The target is the EIIA component of the N-acetylglucosamine/galactosamine PTS from Lactobacillaceae.

Target sequence: MQIIVTGHGQFGTGIESTVKLLAGSIKNVKYIDFTSEMNEDDLAERFASILKKDFHAVFFCDLVGGTPYKQAVLKKDKYDIAVVGGCNVGSLLEIGLQTDLTIATDVHEIAHKLIAATKVGAREFGTYQTQNTASGEDGI

Starting nanobody, numbered sequentially along the chain: EVQLVESGGGQVETGGSLRLSCQASGSTDSIAFTAWFRQRPGKEREFVATIGTANGRTTYGSSVKGRFTISRDNAKSTVYLQMNSLKPEDTAVYYCYALAQGVLSWGQGTQVTVSS

In silico complex, binder last:
């Protein structure tokens, strides 16, 4: 399976630049921008072109309900797709490097892992696990 | 929280080899990846290598590919950087870092000096 990072402007290539800086690359991750020069049909065609190479994908979109998100949802009829909004580079790095996407088979399991990792990684300074037990688990 | 300690730095002649170690402690079972970066004198930080927990997958920076090898010993919670065919341009402070549960942890760095 693959993860497709996509969003408005240079969101896709912006996330890619952070991945390159911190980890070099993540196998089976693609980065697709929806720029001001594109219409939604251009984006849909780019999605179709990368889905032909691997029919199983998790779309990790910048925002729920934007054009990248909606075009990804439209691909569910033909392809094995999970669609997630609220893309975060921390969860992408964690799940993308903790999981072997070349052998993973359940797009919804990966989608749930991305969501959970995003929630864990979103923190205000001074609110960390050693002071609070999130979800009832003991901190170390 | 994950604590990282680098070791194995030192001085070596051009063409020589060194092996750096990054020993992890704490919540090591949650590490998603471990990586090395370096900061050469007067230069910005440079990505060197990464190893993911999935199948030990590795990625290398273009300036070190083919000369450096990153590896992992899970029993010792240690990541290694084998540096071969060293050049004066490889002189830098080398840092390991790891991502675990959304938190990025860094070591203190180890100096590598390659004399011509």
């Amino acid at each position: 399976m693959q993860i497709i990072v996509t969003g408005h402007g240079q969101f896709g290539t912006g996330i890619e630049s952070t991945v390159k800086l911190l980890a070099g690359s993540i196998k089976n991750v693609k980065y697709i921008d929806f720029t001001s020069e594109m219409n939604e049909d251009d984006l849909a065609e780019r999605f179709a072109s990368i889905l032909k190479k691997d029919f199983h994908a998790v779309f990790f979109c910048d925002l729920v309900g934007g054009t990248p998100y909606k075009q990804a949802v439209l691909k569910k009829d033909k392809y094995d797709i999970a669609v997630v909004g609220g893309c975060n580079v921390g969860s992408l790095l964690e799940i993308g490097l903790q999981t072997d996407l070349t052998i993973a088979t359940d797009v919804h399991e990966i989608a749930h892992k991305l969501i959970a990792a995003t929630k864990v990684g979103a923190r205000e300074f001074g609110t960390y696990q050693t002071q609070n037990t999130a979800s009832g688990e003991d901190g170390i | 929280e994950v604590q990282l300690v680098e070791s194995g730095g030192g001085q070596v002649e051009t063409g020589g080899s060194l092996r750096l170690s990054c020993q992890a402690s704490g919540s090591t079972d949650s590490i998603a990846f471990t990586a090395w970066f370096r900061q050469r004198p007067g230069k910005e930080r440079e990505f060197v290598a990464t190893i993911g927990t999935a199948n030990g997958r590795t990625t290398y920076g273009s300036s070190v590919k083919g000369r450096f090898t990153i590896s992992r010993d899970n029993a010792k919670s240690t990541v290694y950087l084998q540096m071969n065919s060293l050049k004066p341009e490889d002189t830098a402070v080398y840092y390991c870092y790891a991502l675990a549960q959304g938190v990025l942890s860094w070591g203190q760095g180890t100096q590598v000096t390659v004399s011509s």

All structures and changes in binding described here are computed predictions, not measurements.

## Variant 1

What does p.Gln101Arg do in the nanobody's CDR3?

It scores about level with the parent sequence and is not kept. Both residues hydrogen-bond to the target's Glu94 and Arg123 through their backbone, which may explain why the side chain makes little difference.

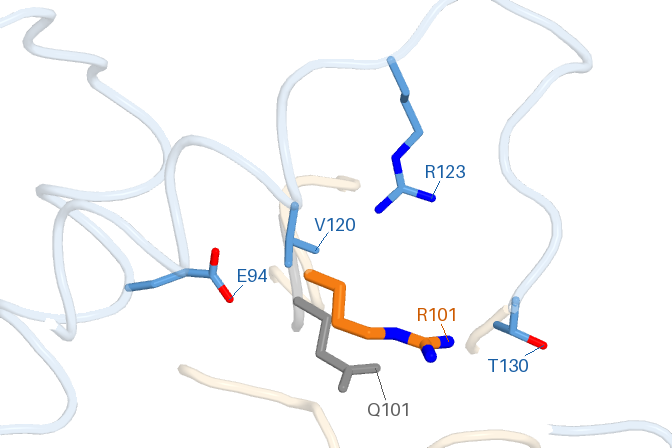
The p.Gln101Arg site near Glu94, Val120 and Arg123, with the old side chain gray, the new one orange and target residues blue. Only one of the repeated predictions is pictured each time, with dashes for its possible hydrogen bonds; a bond that most other predictions lack is treated as absent in the text.

## Variant 2

How does p.Gly52Val + p.Gln101Arg compare?

The pair is expected to help and becomes the parent sequence. In CDR2, Gly52 only grazed the target's Leu97, whereas valine supplies a nonpolar side chain that packs against it. Arg101 keeps the same backbone bonds and was neutral alone, so valine is the likely source of the gain. The pose also shifts, separating binder Asn55 from target Asp100 and easing binder Arg57 away from the similarly charged target Lys27.

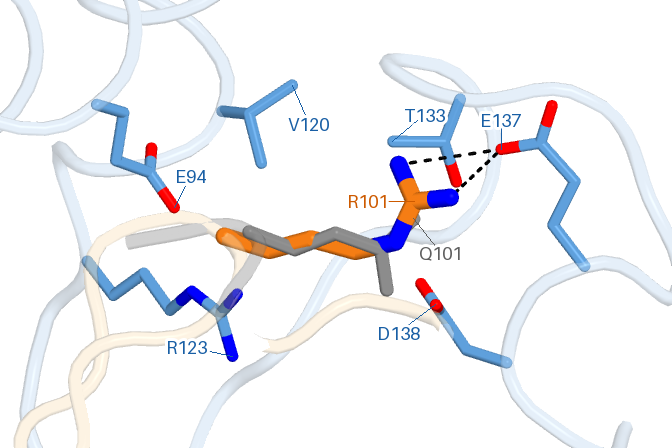
The p.Gln101Arg substitution with target Glu94, Val120 and Arg123.

## Variant 3

What follows from p.Ala32Leu + p.Leu99His?

This variant scores below the parent sequence. In CDR1, Leu32 keeps alanine's contact with target Glu94 but loses Gln98. In CDR3, the more polar His99 gives up leucine's packing on target Leu93 and Glu94, merely brushing Gly90. Binder residues 101 and 102 also lose their backbone bonds to Glu94. The fit against this helix seems disturbed, though either substitution could be responsible.

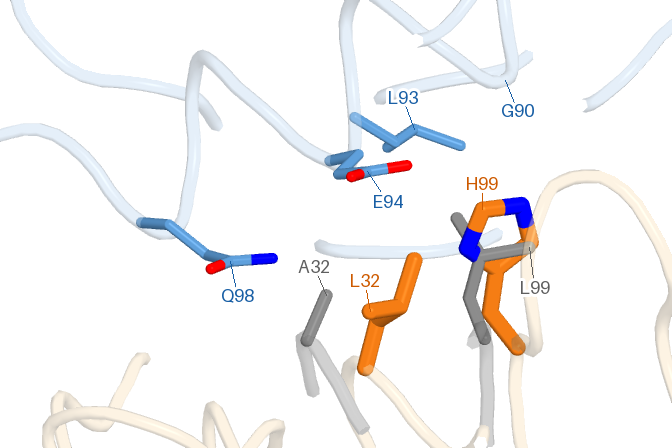
The p.Ala32Leu + p.Leu99His substitutions beside target Gly90, Leu93, Glu94 and Gln98.

## Variant 4

What is the effect of p.Phe33Tyr in CDR1?

Predicted binding is essentially unchanged, so phenylalanine stays. Phe33 lies against the target's Leu93 and Leu97, while tyrosine retains only Leu97, and binder Ala54 loses touch with target Gln98. The added hydroxyl appears tolerated but finds no hydrogen-bond partner on the target.

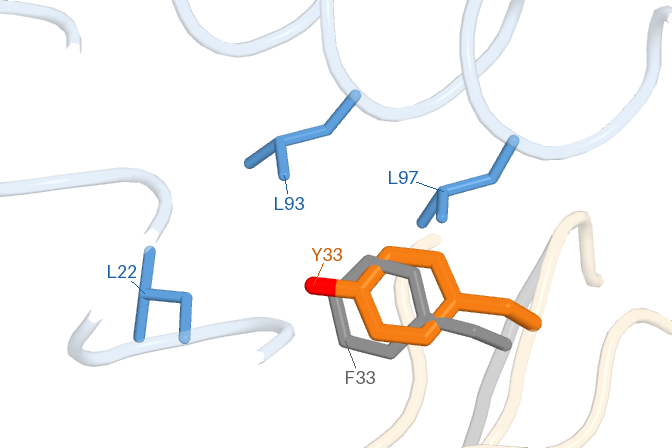
The p.Phe33Tyr substitution among target Leu22, Leu93 and Leu97.

## Variant 5

How does CDR2 respond to p.Ala54Lys + p.Thr59Asp?

The combination scores above the parent sequence and replaces it. Lys54 rests on target Gln98, as alanine did. Thr59 lay against target Gly24, but Asp59 hydrogen-bonds to both the backbone and side chain of Ser25, a loop residue well suited to a carboxylate. Binder Phe33 also gains contact with target Ala23, and binder Asn55 bonds to the backbone of target Leu97. The new hydrogen bonds plausibly explain the gain, although neither substitution is tested alone.

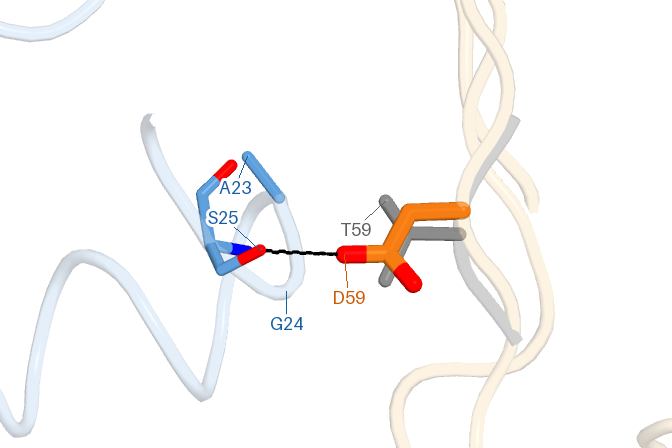
The p.Thr59Asp substitution beside target Ala23, Gly24 and Ser25.

## Variant 6

Where does p.Val52Ala + p.Leu99Trp stand?

It is expected to hurt binding. The smaller Ala52 still touches target Leu97 but loses valine's contact with Gln98. Trp99 packs against target Gly90 and Glu94 and hydrogen-bonds to the latter, yet leaves Leu93. Binder Phe33, Asn55 and Arg101 lose their links to target Ala23, Leu97 and Glu94, respectively. Too little bulk at 52, too much at 99, or both may be the cause.

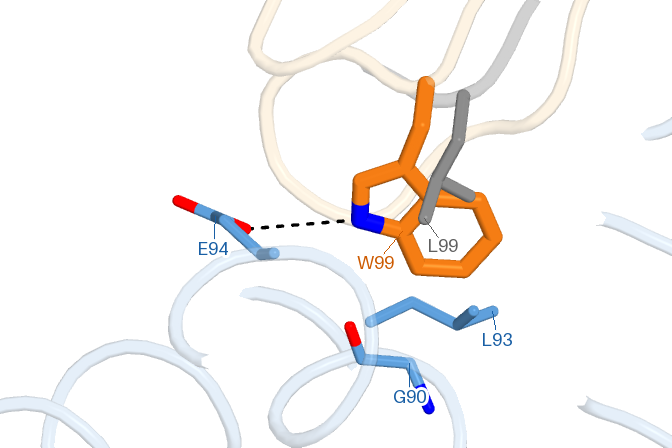
The p.Leu99Trp substitution near target Gly90, Leu93 and Glu94.

## Variant 7

What happens with p.Thr50Leu + p.Gly102Lys?

The parent sequence scores above this variant. In CDR2, Leu50 adds target Leu97 to threonine's contact with Ala23. In CDR3, Lys102 keeps glycine's backbone bond to target Glu94 and adds a salt bridge to it, a bond to the Ala117 backbone and packing around Gly90 and Gly121.

Those gains do not explain the outcome, but losses elsewhere might. Binder Phe33 leaves target Ala23, binder Asp59 loses the Ser25 backbone, and binder Arg101 comes off target Val120, which it touches in the parent sequence.

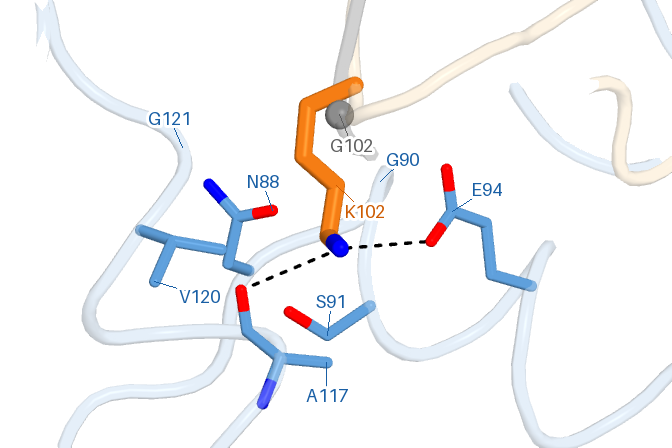
The p.Gly102Lys substitution among target Gly90, Ser91, Glu94, Ala117 and Gly121.

## Variant 8

How does p.Asn55Thr + p.Asp59Tyr fare?

Binding is expected to suffer. Thr55 loses asparagine's bond to the backbone of target Leu97 and scarcely reaches Gln98. Tyr59 trades aspartate's bonds to target Ser25 for packing on Leu97. The added aromatic contact apparently cannot make up for the lost hydrogen bonds.

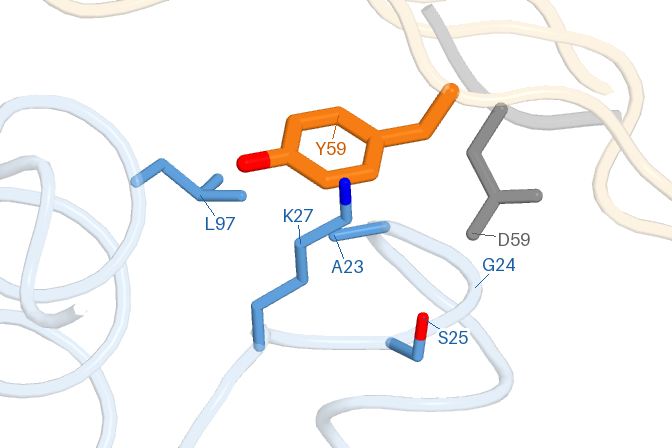
The p.Asp59Tyr substitution with target Gly24, Ser25 and Leu97.

## Variant 9

What is predicted for p.Val52Ile + p.Asp59Thr?

This pair scores below the parent sequence. Ile52 covers target Leu97 and Gln98 as valine does, but the neutral Thr59 forfeits the bonds to target Ser25. Binder Phe33 and Thr50 also lose target Ala23, and binder Asn55 loses its bond to Leu97. Removing aspartate is the more visible cause, though isoleucine's extra bulk may contribute.

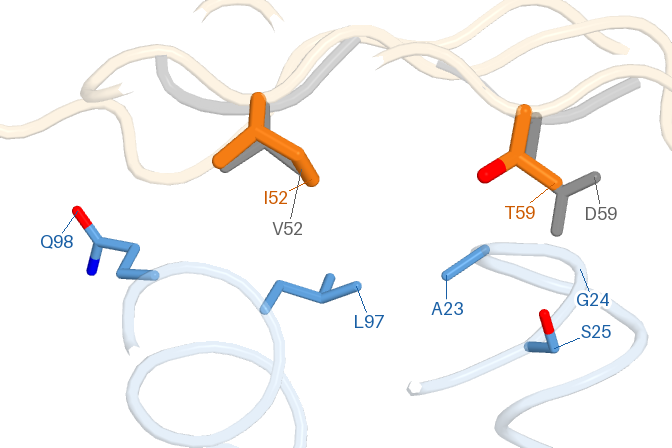
The p.Val52Ile + p.Asp59Thr substitutions near target Ala23, Ser25, Leu97 and Gln98.

## Variant 10

What comes of p.Ser27His + p.Arg101Leu?

The variant scores on a par with the parent sequence, which stays. Neither residue at CDR1 position 27 makes lasting contact with the target. Leu101 reproduces arginine's backbone bonds to target Glu94 and Arg123 and its packing on Val120, suggesting that a positive charge is unnecessary here.

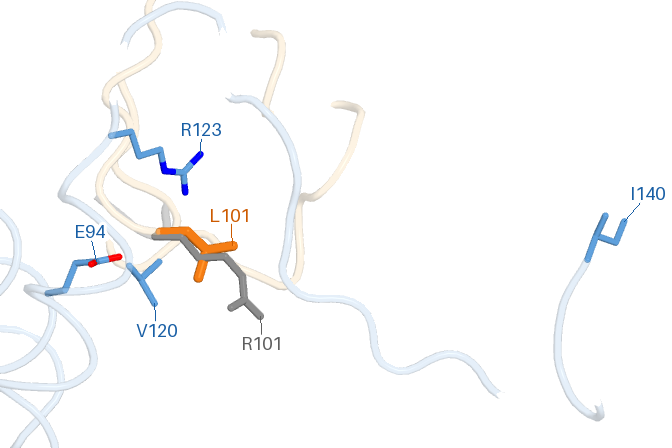
The p.Arg101Leu substitution beside target Glu94, Val120 and Arg123.

## Variant 11

What does p.Asn55Leu + p.Val103Ser do?

It is expected neither to help nor to hurt, and is set aside. Leu55 exchanges the bond to the target's Leu97 backbone for packing along Gln98, Thr99 and Asp100, perhaps an even trade. In CDR3, Ser103 keeps little of valine's contact with target Arg123.

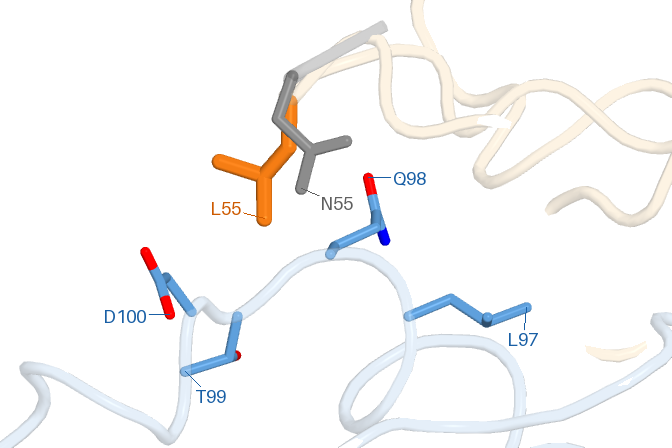
The p.Asn55Leu substitution alongside target Leu97, Gln98, Thr99 and Asp100.

## Variant 12

How does p.Val103Ala compare?

Predicted binding holds steady, and valine is retained. Alanine's short side chain only skims target Arg123, where valine packed against it. That contact therefore seems to contribute little.

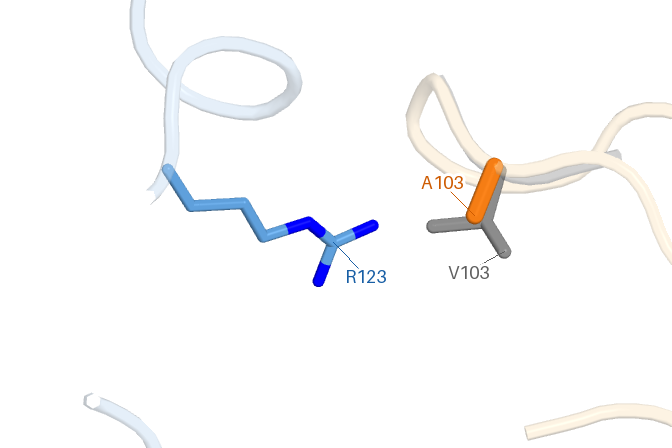
The p.Val103Ala substitution next to target Arg123.

## Variant 13

What is the outcome of p.Thr50Arg?

Arginine is expected to help, and this becomes the parent sequence. It preserves threonine's packing on target Ala23 and adds hydrogen bonds to the backbone at Ala23 and Ser25. Its long side chain ends in several hydrogen-bond donors, which probably suit the exposed carbonyls of this loop.

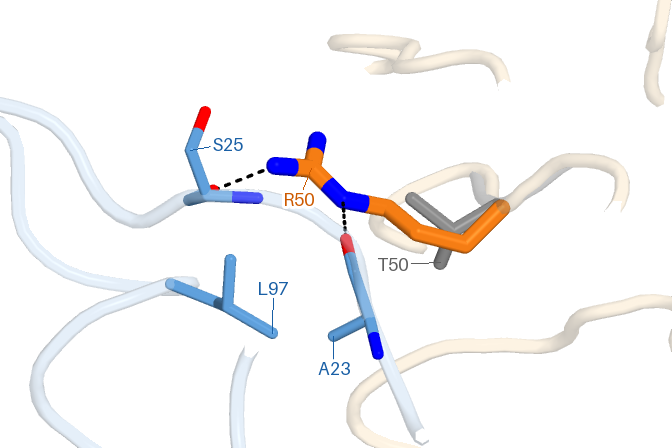
The p.Thr50Arg substitution with target Ala23, Ser25 and Leu97.

## Variant 14

How does p.Arg50Tyr fare?

Tyrosine scores below arginine. Its ring packs on target Leu97, abandoning Ala23 and Ser25. Binder Leu99 gains target Gly90, but binder Phe33, Phe47 and Asn55 lose their links to target Ala23, Leu22 and Leu97, respectively. The rigid ring seems to loosen the hold on the loop and unsettle its neighbors.

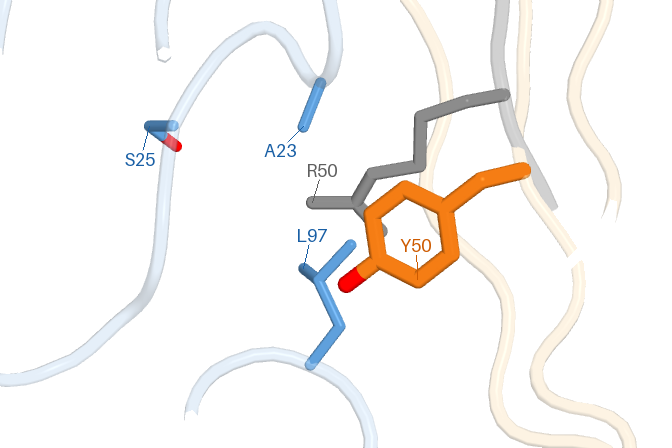
The p.Arg50Tyr substitution near target Ala23, Ser25 and Leu97.

## Variant 15

What follows from p.Arg57His in CDR2?

The two sequences score about the same, so arginine remains. In the parent sequence Arg57 forms a salt bridge with target Asp100, while histidine makes no stable contact. The bridge appears dispensable, perhaps because water competes for both charges.

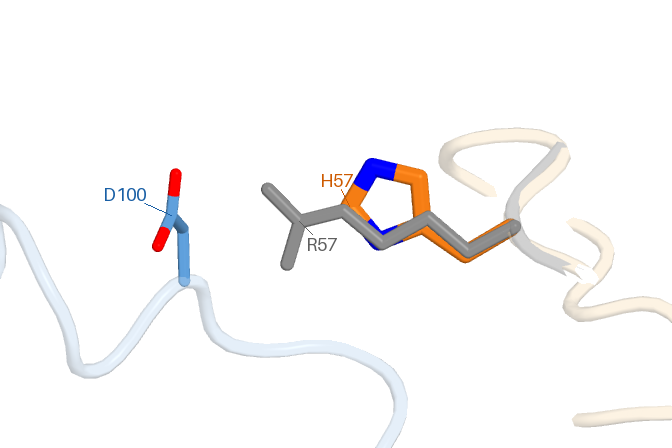
The p.Arg57His substitution near target Asp100.

## Variant 16

What is the effect of p.Arg50His?

Histidine is expected to hurt. It keeps arginine's bond to the target's Ala23 backbone but loses the packing there and the bond to Ser25. Binder Phe33 also leaves Ala23, and binder Asp59 loses the Ser25 backbone. Histidine is probably too short to bridge both loop residues.

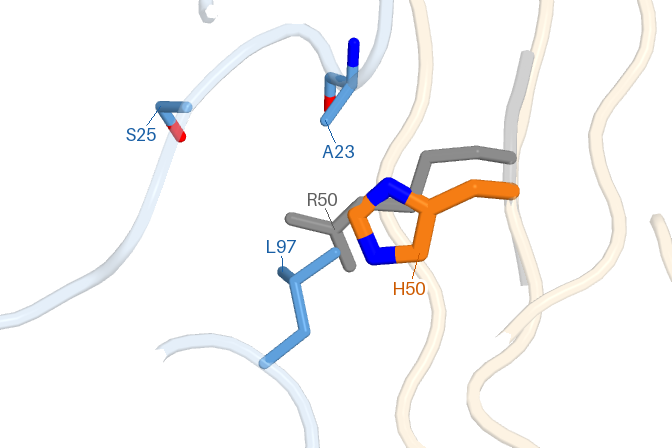
The p.Arg50His substitution beside target Ala23, Ser25 and Leu97.

## Variant 17

Where does p.Arg50Thr + p.Arg101Asp stand?

It scores far below the parent sequence. Thr50 still packs on target Ala23 but loses both bonds to the loop. Asp101 keeps its backbone bonds, yet leaves target Val120 and puts a negative charge near Glu94. Binder Lys54 regains contact with target Gln98, evidently to little effect. Undoing the gain of variant 13 should account for part of the large drop, and repulsion from Glu94 plausibly adds to it.

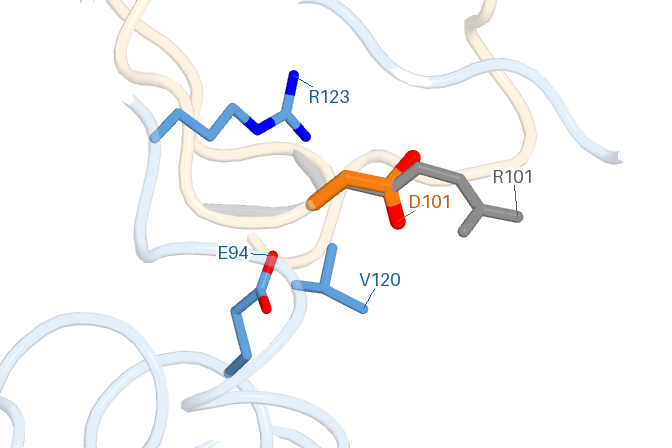
The p.Arg101Asp substitution with target Glu94, Val120 and Arg123.

## What the target wants

The best design is variant 13, carrying p.Thr50Arg + p.Gly52Val + p.Ala54Lys + p.Thr59Asp + p.Gln101Arg. It scores far above the starting nanobody in predicted binding, and its interface is modelled with confidence.

Final sequence: EVQLVESGGGQVETGGSLRLSCQASGSTDSIAFTAWFRQRPGKEREFVARIVTKNGRTDYGSSVKGRFTISRDNAKSTVYLQMNSLKPEDTAVYYCYALARGVLSWGQGTQVTVSS

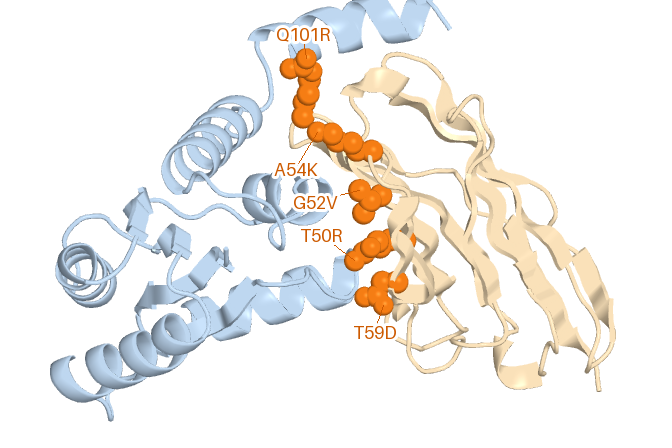
The whole final complex, with the target pale blue, the binder pale orange and side chains that differ from the start as orange spheres.

At the target's Ala23 to Ser25 loop, the predictions favor hydrogen bonding from a long donor, binder Arg50, and a short acidic acceptor, binder Asp59. Binder Phe47 and Tyr97, never varied, pack on the neighboring target Leu22.

Along the target helix bearing Leu93, Glu94, Leu97 and Gln98, they favor fitted nonpolar side chains: binder Ala32, Phe33, Val52 and Leu99. Binder residues 101 and 102 hold Glu94 through their backbone, with glutamine, arginine or leucine acceptable at 101. Binder positions 27, 57 and 103 look tolerant, 55 accepts asparagine or leucine, and Lys54 makes no steady contact in the final model.

The predictions argue against threonine, histidine or tyrosine at binder position 50. From paired substitutions, and so less certainly, they also discourage removing Asp59, placing histidine or tryptophan at 99, enlarging Gly102, or setting a negative charge at 101 beside the target's Glu94.